# Nanobody variants against translation initiation factor 1A

The target is translation initiation factor 1A from Thermoplasmata: MFAIADQLLGGSRIHVVCDDKKSRMARIPGKMKRKARVRAGDLLIIRPWDIQDEKADIVFRYSRTQASSLSRRKMLPEEINVF

The starting nanobody, numbered sequentially rather than by an antibody scheme, is: EVQLVESGGGLVQPGGSLRLSCAASGFDFSSKWMYWVRQAPGKGLEWVATITSDGSDKYYVDSVKGRFTISRDNAKKSLYLQMNSLRAEDTAVYYCARERTAREIGNSPPFSPAYRGQGTLVTVSS

Modelled complex:
Amino acid sequence: MFAIADQLLGGSRIHVVCDDKKSRMARIPGKMKRKARVRAGDLLIIRPWDIQDEKADIVFRYSRTQASSLSRRKMLPEEINVF
Amino acid sequence: EVQLVESGGGLVQPGGSLRLSCAASGFDFSSKWMYWVRQAPGKGLEWVATITSDGSDKYYVDSVKGRFTISRDNAKKSLYLQMNSLRAEDTAVYYCARERTAREIGNSPPFSPAYRGQGTLVTVSS
Repeated sequence: MFAIADQLLGGSRIHVVCDDKKSRMARIPGKMKRKARVRAGDLLIIRPWDIQDEKADIVFRYSRTQASSLSRRKMLPEEINVF
Repeated sequence: EVQLVESGGGLVQPGGSLRLSCAASGFDFSSKWMYWVRQAPGKGLEWVATITSDGSDKYYVDSVKGRFTISRDNAKKSLYLQMNSLRAEDTAVYYCARERTAREIGNSPPFSPAYRGQGTLVTVSS
């Protein structure tokens, strides 16, 4: 699902606001850690955890150019379409 | 209108304790994640702690783990920070802040004054 980063919380944890209107604590996977460079306002793909739905893994981070392109092409849900 | 009012700051000796409070109004407090952030003299804002809307999860910056406890009372629309074993480096203005909507994230930087209070000063000194 789509999400937007609200705050970096240290330790590879990020508070995200998701396209289902829920807030979650998202984790940067170890394989992305060096290159993630997630910042507040970034567009993300996240995968909520099965049992703890208020937690998620970050699957992908869009560049600002990619996020703007998706917005112009009307491919973003309205809940997170701020690009 | 959203208002956040911090209180409970003061002068304390190293090793001492303080309890900060934040009174919230003008928004649905129980539906929002809340933060404590601080700004030491001459420094930028530092995230300190986060609590989920129902209080079920709490997160802390490494430098305060085991010493600080964030809590909330949704019936009283209040956020708290219990600070124990205080150190000189904990000296700062402490702010409470609310989570932003997606639209607000797009329109402002993190912890903009519109989403936090005016702060309460904590001084840890011998």

All structures and outcomes here are computed predictions, not measurements.

1. With proline in place of Ser56, arginine in place of Ala102 and lysine in place of Phe111, the nanobody's predicted binding is enhanced. In CDR3, Ala102 touches only target Ile80, whereas arginine also lies against Ile4, Val17 and Glu79 and hydrogen-bonds to the backbone of Cys18 and Glu79. Lys111 gives up the phenylalanine's contact with target Gln7, and Pro56 in CDR2 makes no lasting contact. Arginine's reach is a plausible source of the gain, though it is not tested alone. This variant becomes the working design.

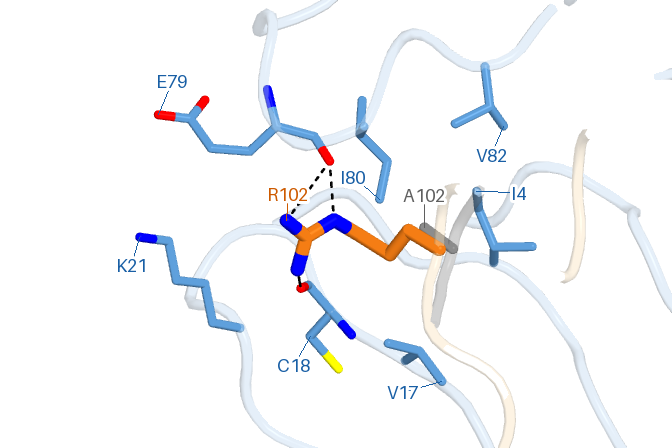
Arginine in place of Ala102 beside target Ile4, Val17, Glu79 and Ile80, with the old side chain gray, the new one orange and target residues blue. Throughout, dashed lines are the polar contacts of just the one model drawn; the text goes by what most predictions agree on, which may be fewer bonds.

2. Engineered into the working design, leucine in place of Arg102, valine in place of Pro110 and serine in place of Pro113 loosen predicted binding. Leucine still meets target Ile4, Val17 and Ile80, but its hydrocarbon side chain cannot make arginine's hydrogen bonds. Positions 110 and 113 have no stable target contact before or after, although removing two prolines may make CDR3 floppier.

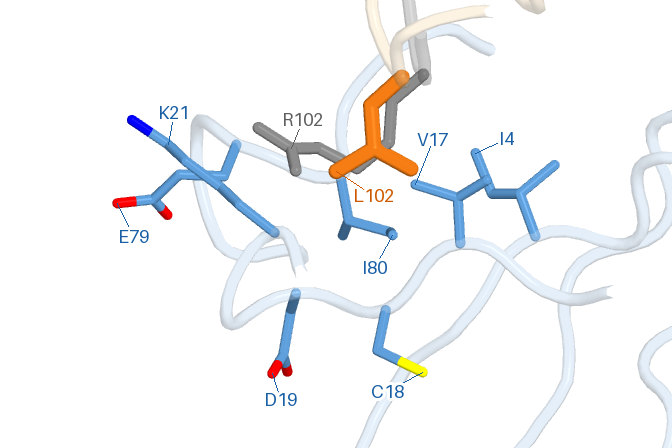
Leucine in place of Arg102, near target Ile4, Val17, Glu79 and Ile80.

3. Against the working design, histidine in place of Trp33, histidine in place of Arg100 and tyrosine in place of Pro110 are predicted to make a far poorer binder. Trp33 in CDR1 normally lies across target His15, Ser23, Arg24 and Met25, while Arg100 in CDR3 forms a salt bridge with target Asp6. Histidine is smaller than tryptophan and mostly uncharged, so it probably fills neither role. The variant cannot be placed reliably on the target, leaving its new contacts unknown.

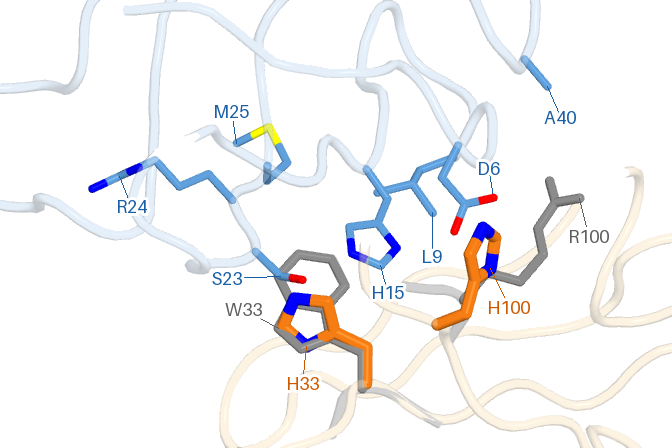
Histidines in place of Trp33 and Arg100, overlaid on the working design's pose near target Asp6, His15 and Met25.

4. The predicted status of arginine in place of Trp33, lysine in place of Arg103 and leucine in place of Ile105 is greatly diminished affinity. No dependable binding arrangement emerges. In the working design, Ile105 rests on target Ile4, Asp6 and Val17, and Arg103 only grazes target Val82. Those two mutations are conservative, so suspicion falls mainly on exchanging the broad Trp33 ring for a flexible positive side chain near target Arg24.

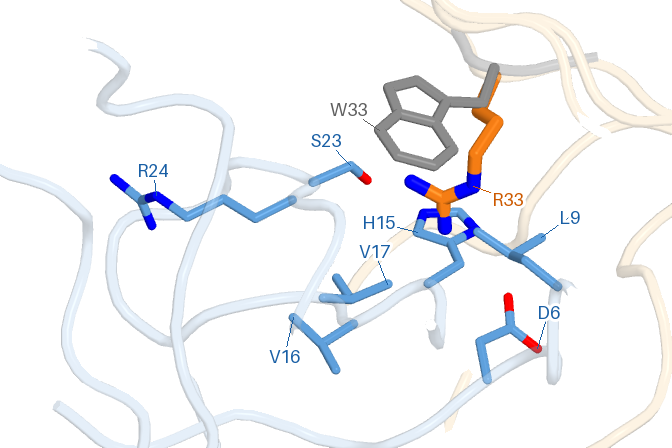
Arginine in place of Trp33, overlaid on the working design's pose near target His15, Ser23 and Arg24.

5. With proline in place of Arg102 as the only mutation, binding is predicted to be enhanced. Proline keeps contact with target Val17 and Ile80 but loses arginine's hydrogen bonds, and binder Tyr35 loses its hold on target Gln7 and His15. The contacts therefore do not explain the gain. One possibility is that proline, whose ring restricts the backbone, holds CDR3 in a shape suited to this hydrophobic patch. Pro102 joins the working design.

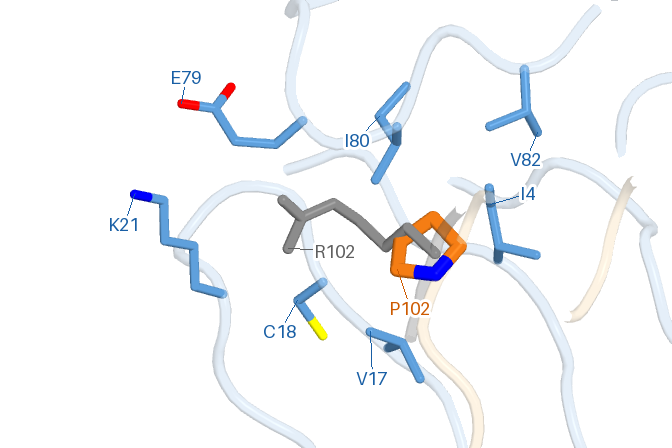
Proline in place of Arg102, near target Val17, Glu79 and Ile80.

6. Introduced together, threonine in place of Asp28, aspartate in place of Ser31 and leucine in place of Pro102 sharply loosen modelled binding. Neither CDR1 position engages the target steadily, before or after. Leucine adds target Ile4 and Glu79 to proline's contacts, so lost packing is not the evident cause. The cost may lie in giving up proline's rigidity or in the new charge at position 31.

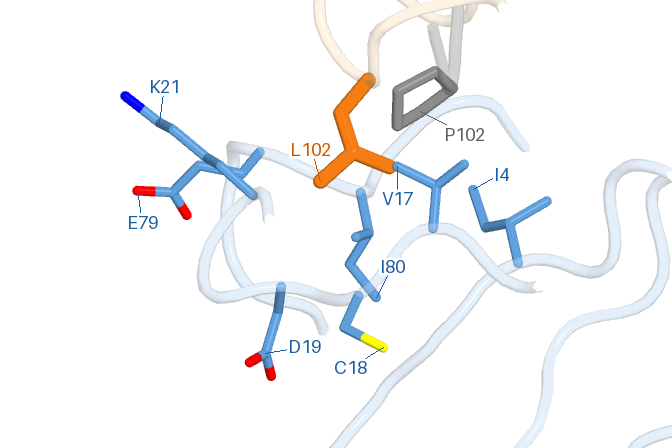
Leucine in place of Pro102, near target Ile4, Val17, Glu79 and Ile80.

7. Against the working design, glutamate in place of Asp57, isoleucine in place of Glu99 and arginine in place of Pro102 are expected to leave a much poorer binder. The complex is too uncertain to read new contacts from. Glu99 in CDR3 hydrogen-bonds to target His15 and Ser23, which an isoleucine side chain cannot do. Glutamate at 57 retains a negative charge at a position close to target Glu54, and variant 5 already ranks arginine below proline at 102.

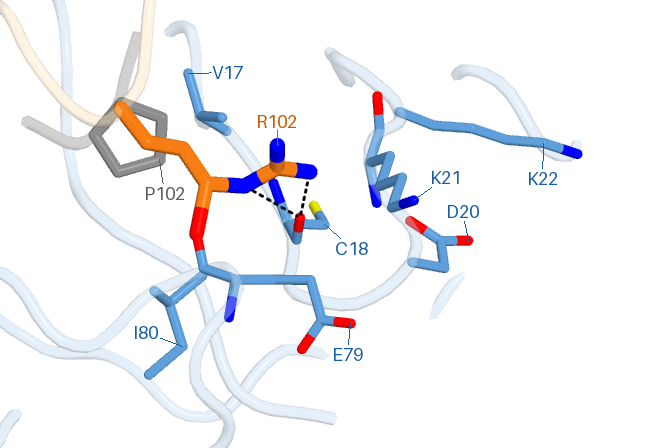
Arginine in place of Pro102, near target Val17, Cys18, Glu79 and Ile80.

8. For aspartate in place of Tyr59, asparagine in place of Arg100 and asparagine in place of Ile105, computed affinity is greatly diminished. Tyr59 in CDR2 ordinarily covers target Leu9, Arg13 and Met25, Arg100 pairs with target Asp6, and Ile105 sits against target Ile4 and Asp6. Short polar replacements probably sacrifice both the nonpolar packing and the salt bridge. The variant has no trustworthy bound structure, and the loss cannot be divided among the mutations.

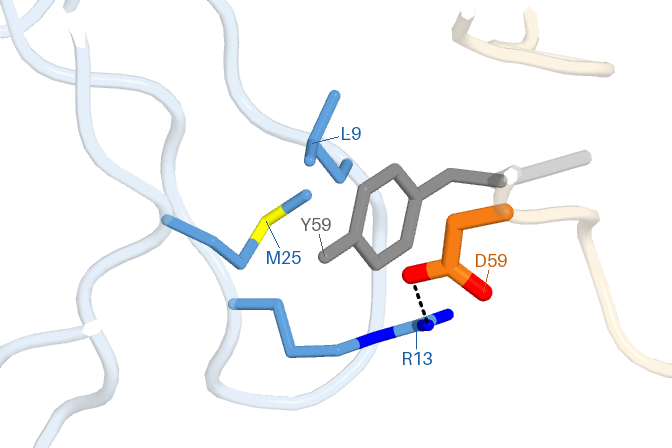
Aspartate in place of Tyr59, near target Leu9, Arg13 and Met25.

9. With phenylalanine in place of Pro102, predicted binding is greatly reduced. The ring keeps target Val17 and Ile80 and adds Ile4, Cys18, Asp19 and Glu79, while binder Tyr35 regains its contacts with target Gln7 and His15. This single mutation shows that touching more of the target need not improve a design. The contacts give no reason for the loss, but the loop may accommodate a compact, rigid residue more easily than a bulky one.

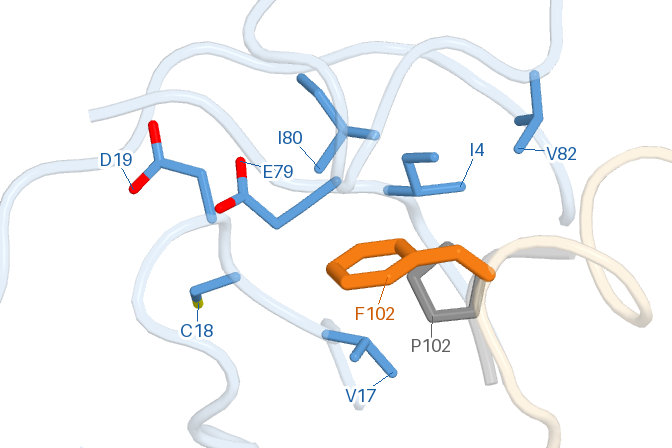
Phenylalanine in place of Pro102, near target Ile4, Val17, Asp19 and Ile80.

10. Built into the working design, serine in place of Trp33, threonine in place of Glu99 and tryptophan in place of Ile105 greatly loosen predicted binding. How this variant would sit is unresolved. Binder Trp33 and Glu99 both engage target His15 and Ser23, so shortening both probably strips that region of packing and hydrogen bonds at once. Tryptophan at 105 may also crowd target Ile4 and Asp6.

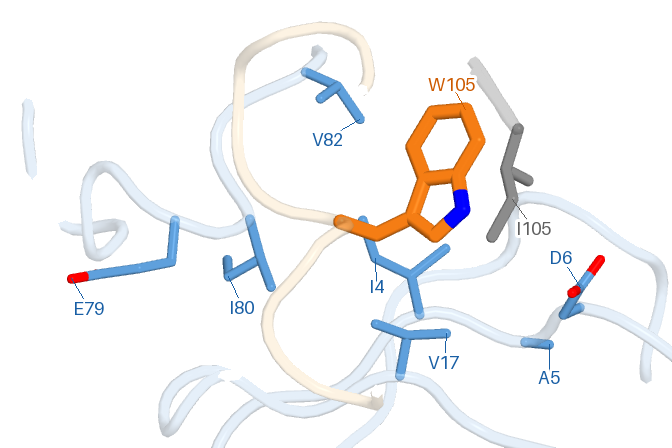
Tryptophan in place of Ile105, overlaid on the working design's pose near target Ile4, Asp6 and Val17.

11. Phenylalanine in place of Trp33, alanine in place of Asp57 and tryptophan in place of Pro102 are predicted to give a far poorer binder than the working design. With no reliable complex, we can reason only from the old contacts. Alanine should relieve the repulsion from target Glu54, but any benefit is outweighed. The smaller ring at 33 may cover target His15 and Met25 less well, and tryptophan brings bulk to the position facing target Val17 and Ile80.

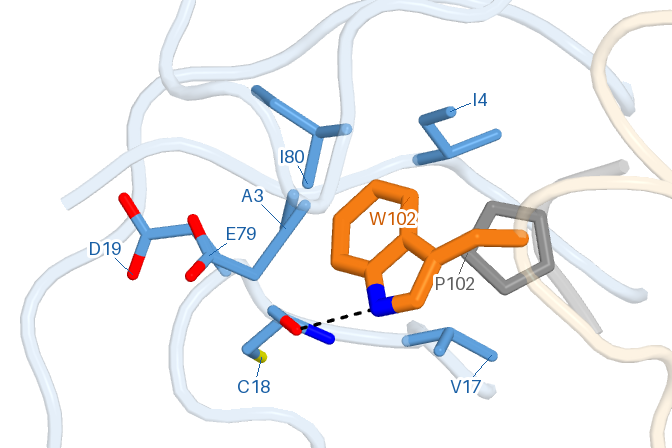
Tryptophan in place of Pro102, near target Ala3, Ile4, Val17 and Ile80.

12. Taken alone, tryptophan in place of Pro102 leaves computed affinity greatly diminished. The indole reaches target Ile4, Lys21 and Glu79 as well as Val17 and Ile80, and binder Arg100 gains backbone-mediated hydrogen bonds with target Asp6. As with phenylalanine, the added contacts do not account for the result, which again suggests that loop shape matters more here than coverage. This mutation could explain much of the loss in variant 11.

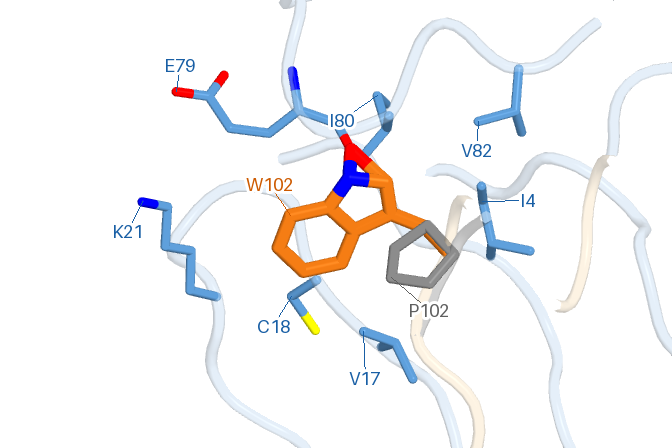
Tryptophan in place of Pro102, near target Ile4, Val17, Lys21 and Ile80.

13. With threonine in place of Asp28, serine in place of Pro56 and valine in place of Gly106, modelled binding is enhanced. Gly106 in CDR3 has no side chain to offer, whereas valine settles against Val82 and Phe83 at the target's hydrophobic C-terminus. Binder Tyr35 also recovers its packing against target Gln7 and His15 and its hydrogen bond to His15. Positions 28 and 56 make no lasting contact either way, so valine is the likeliest contributor, though it is not isolated. All three mutations enter the working design.

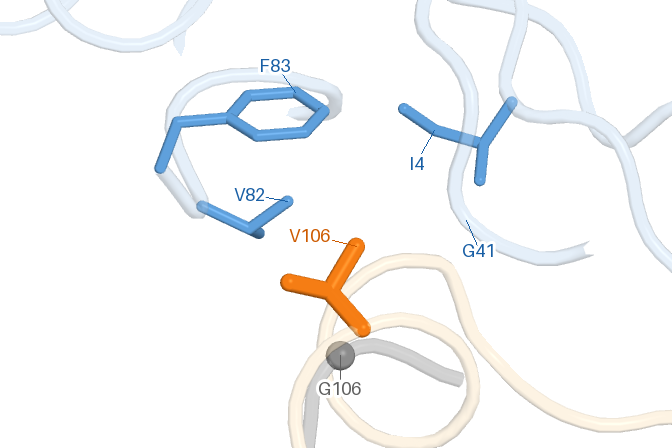
Valine in place of Gly106, near target Ile4, Gly41, Val82 and Phe83.

14. Engineered into this new working design, tyrosine in place of Trp33 severely loosens predicted binding. The nanobody no longer takes up a convincing position on the target, and here a single mutation is responsible. Tyrosine is aromatic too, but its one ring apparently cannot stand in for the fused rings that span target His15, Ser23, Arg24 and Met25. That reading fits every earlier variant lacking Trp33.

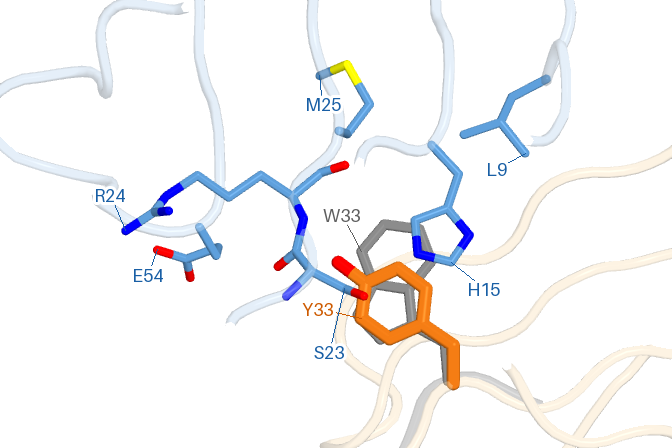
Tyrosine in place of Trp33, overlaid on the working design's pose near target His15, Ser23, Arg24 and Met25.

15. Against the working design, threonine in place of Tyr35, phenylalanine in place of Pro102 and isoleucine in place of Arg103 are predicted to leave a much poorer binder. In CDR1, the shorter threonine loses tyrosine's contacts with target Gln7 and His15, including the hydrogen bond. Ile103 only brushes target Val82, on which Arg103 now rests in the working design. Phenylalanine adds target Cys18 and Glu79, but it is costly by itself in variant 9, so the shares of the other two mutations remain uncertain.

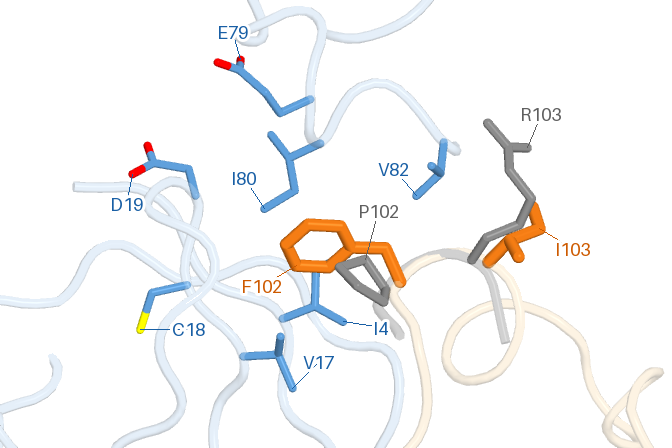
Phenylalanine in place of Pro102 and isoleucine in place of Arg103, near target Ile4, Val17, Ile80 and Val82.

16. The predicted status of serine in place of Arg100, glutamate in place of Pro102 and histidine in place of Arg103 is sharply diminished affinity. The bound geometry is uncertain, but the old contacts suggest reasons. Serine cannot form the salt bridge to target Asp6, and glutamate brings a charge to where proline meets the nonpolar target residues Ile4, Val17, Ile80 and Val82. Histidine may also fit target Val82 less well than the long arginine does.

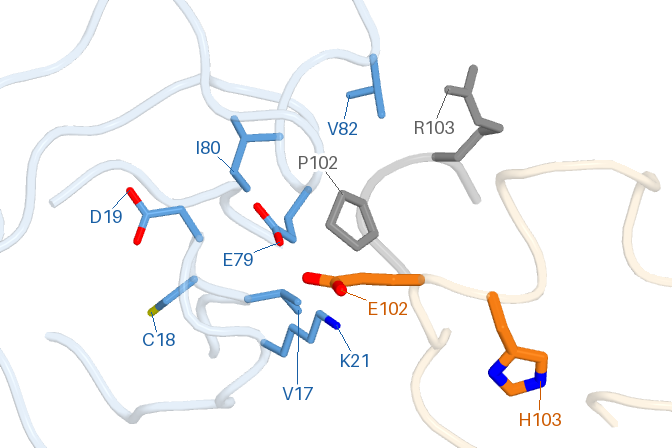
Glutamate in place of Pro102 and histidine in place of Arg103, overlaid on the working design's pose near target Val17, Glu79, Ile80 and Val82.

17. With serine in place of Glu99, valine in place of Ile105 and asparagine in place of Lys111, binding is expected to be greatly reduced. Serine only skims target Asp6, His15 and Ser23, and glutamate's hydrogen bonds to the last two disappear. Valine keeps target Ile4 and Asp6 but loses Val17, while Asn111 gains just a glancing contact with target Gln7. Side-chain length at 99 and 105 probably matters, though the two effects are not separated.

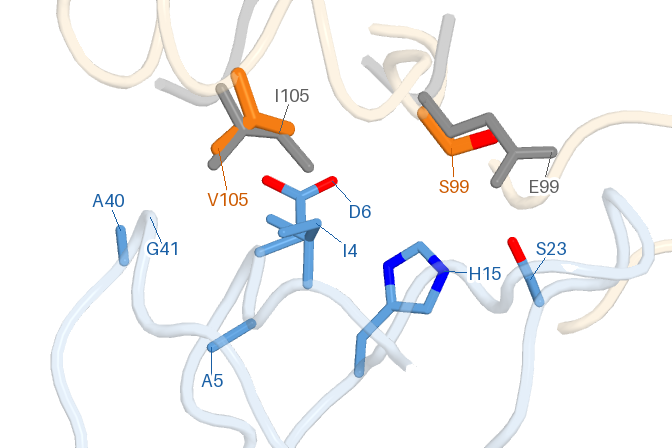
Valine in place of Ile105 and serine in place of Glu99, near target Ile4, Asp6, His15 and Ser23.

Variant 13 is the best design overall and is predicted to bind far better than the start, with a confidently modelled interface. It differs from the start by Thr28, Pro102, Val106 and Lys111.

Its sequence is: EVQLVESGGGLVQPGGSLRLSCAASGFTFSSKWMYWVRQAPGKGLEWVATITSDGSDKYYVDSVKGRFTISRDNAKKSLYLQMNSLRAEDTAVYYCARERTPREIVNSPPKSPAYRGQGTLVTVSS

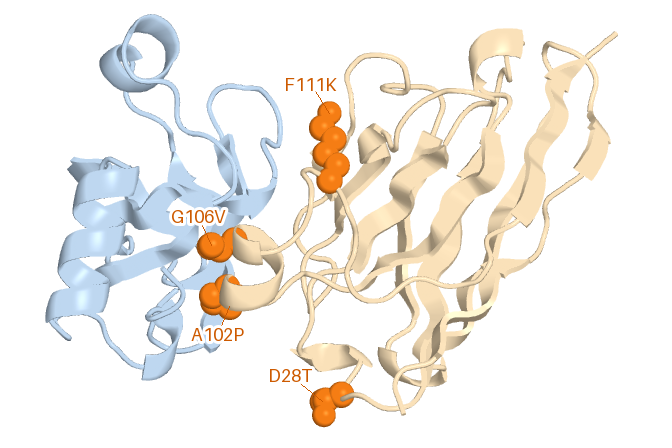
The whole final complex, with the target pale blue, the binder pale orange and the side chains that differ from the start as orange spheres.

The predictions favor a binder that covers the target strands around His15 and Ser23 with tryptophan at 33, where even tyrosine falls far short, and reaches them with a hydrogen-bonding glutamate at 99. Binder Tyr35 also engages target His15, Arg100 pairs with target Asp6, and Tyr59 joins Trp47 and Thr50 around target Leu9. The support for positions 35, 59, 99, 100 and 105 comes from combined mutations, while 47 and 50 are untested.

On the hydrophobic surface formed by target Ile4, Val17, Ile80, Val82 and Phe83, the predictions favor nonpolar CDR3 residues of moderate size: proline at 102, isoleucine at 105 and valine at 106, with Arg103 lying alongside. They argue against replacing Trp33, shortening the charged side chains at 99 and 100, or putting a large aromatic at 102, however many extra contacts it appears to make.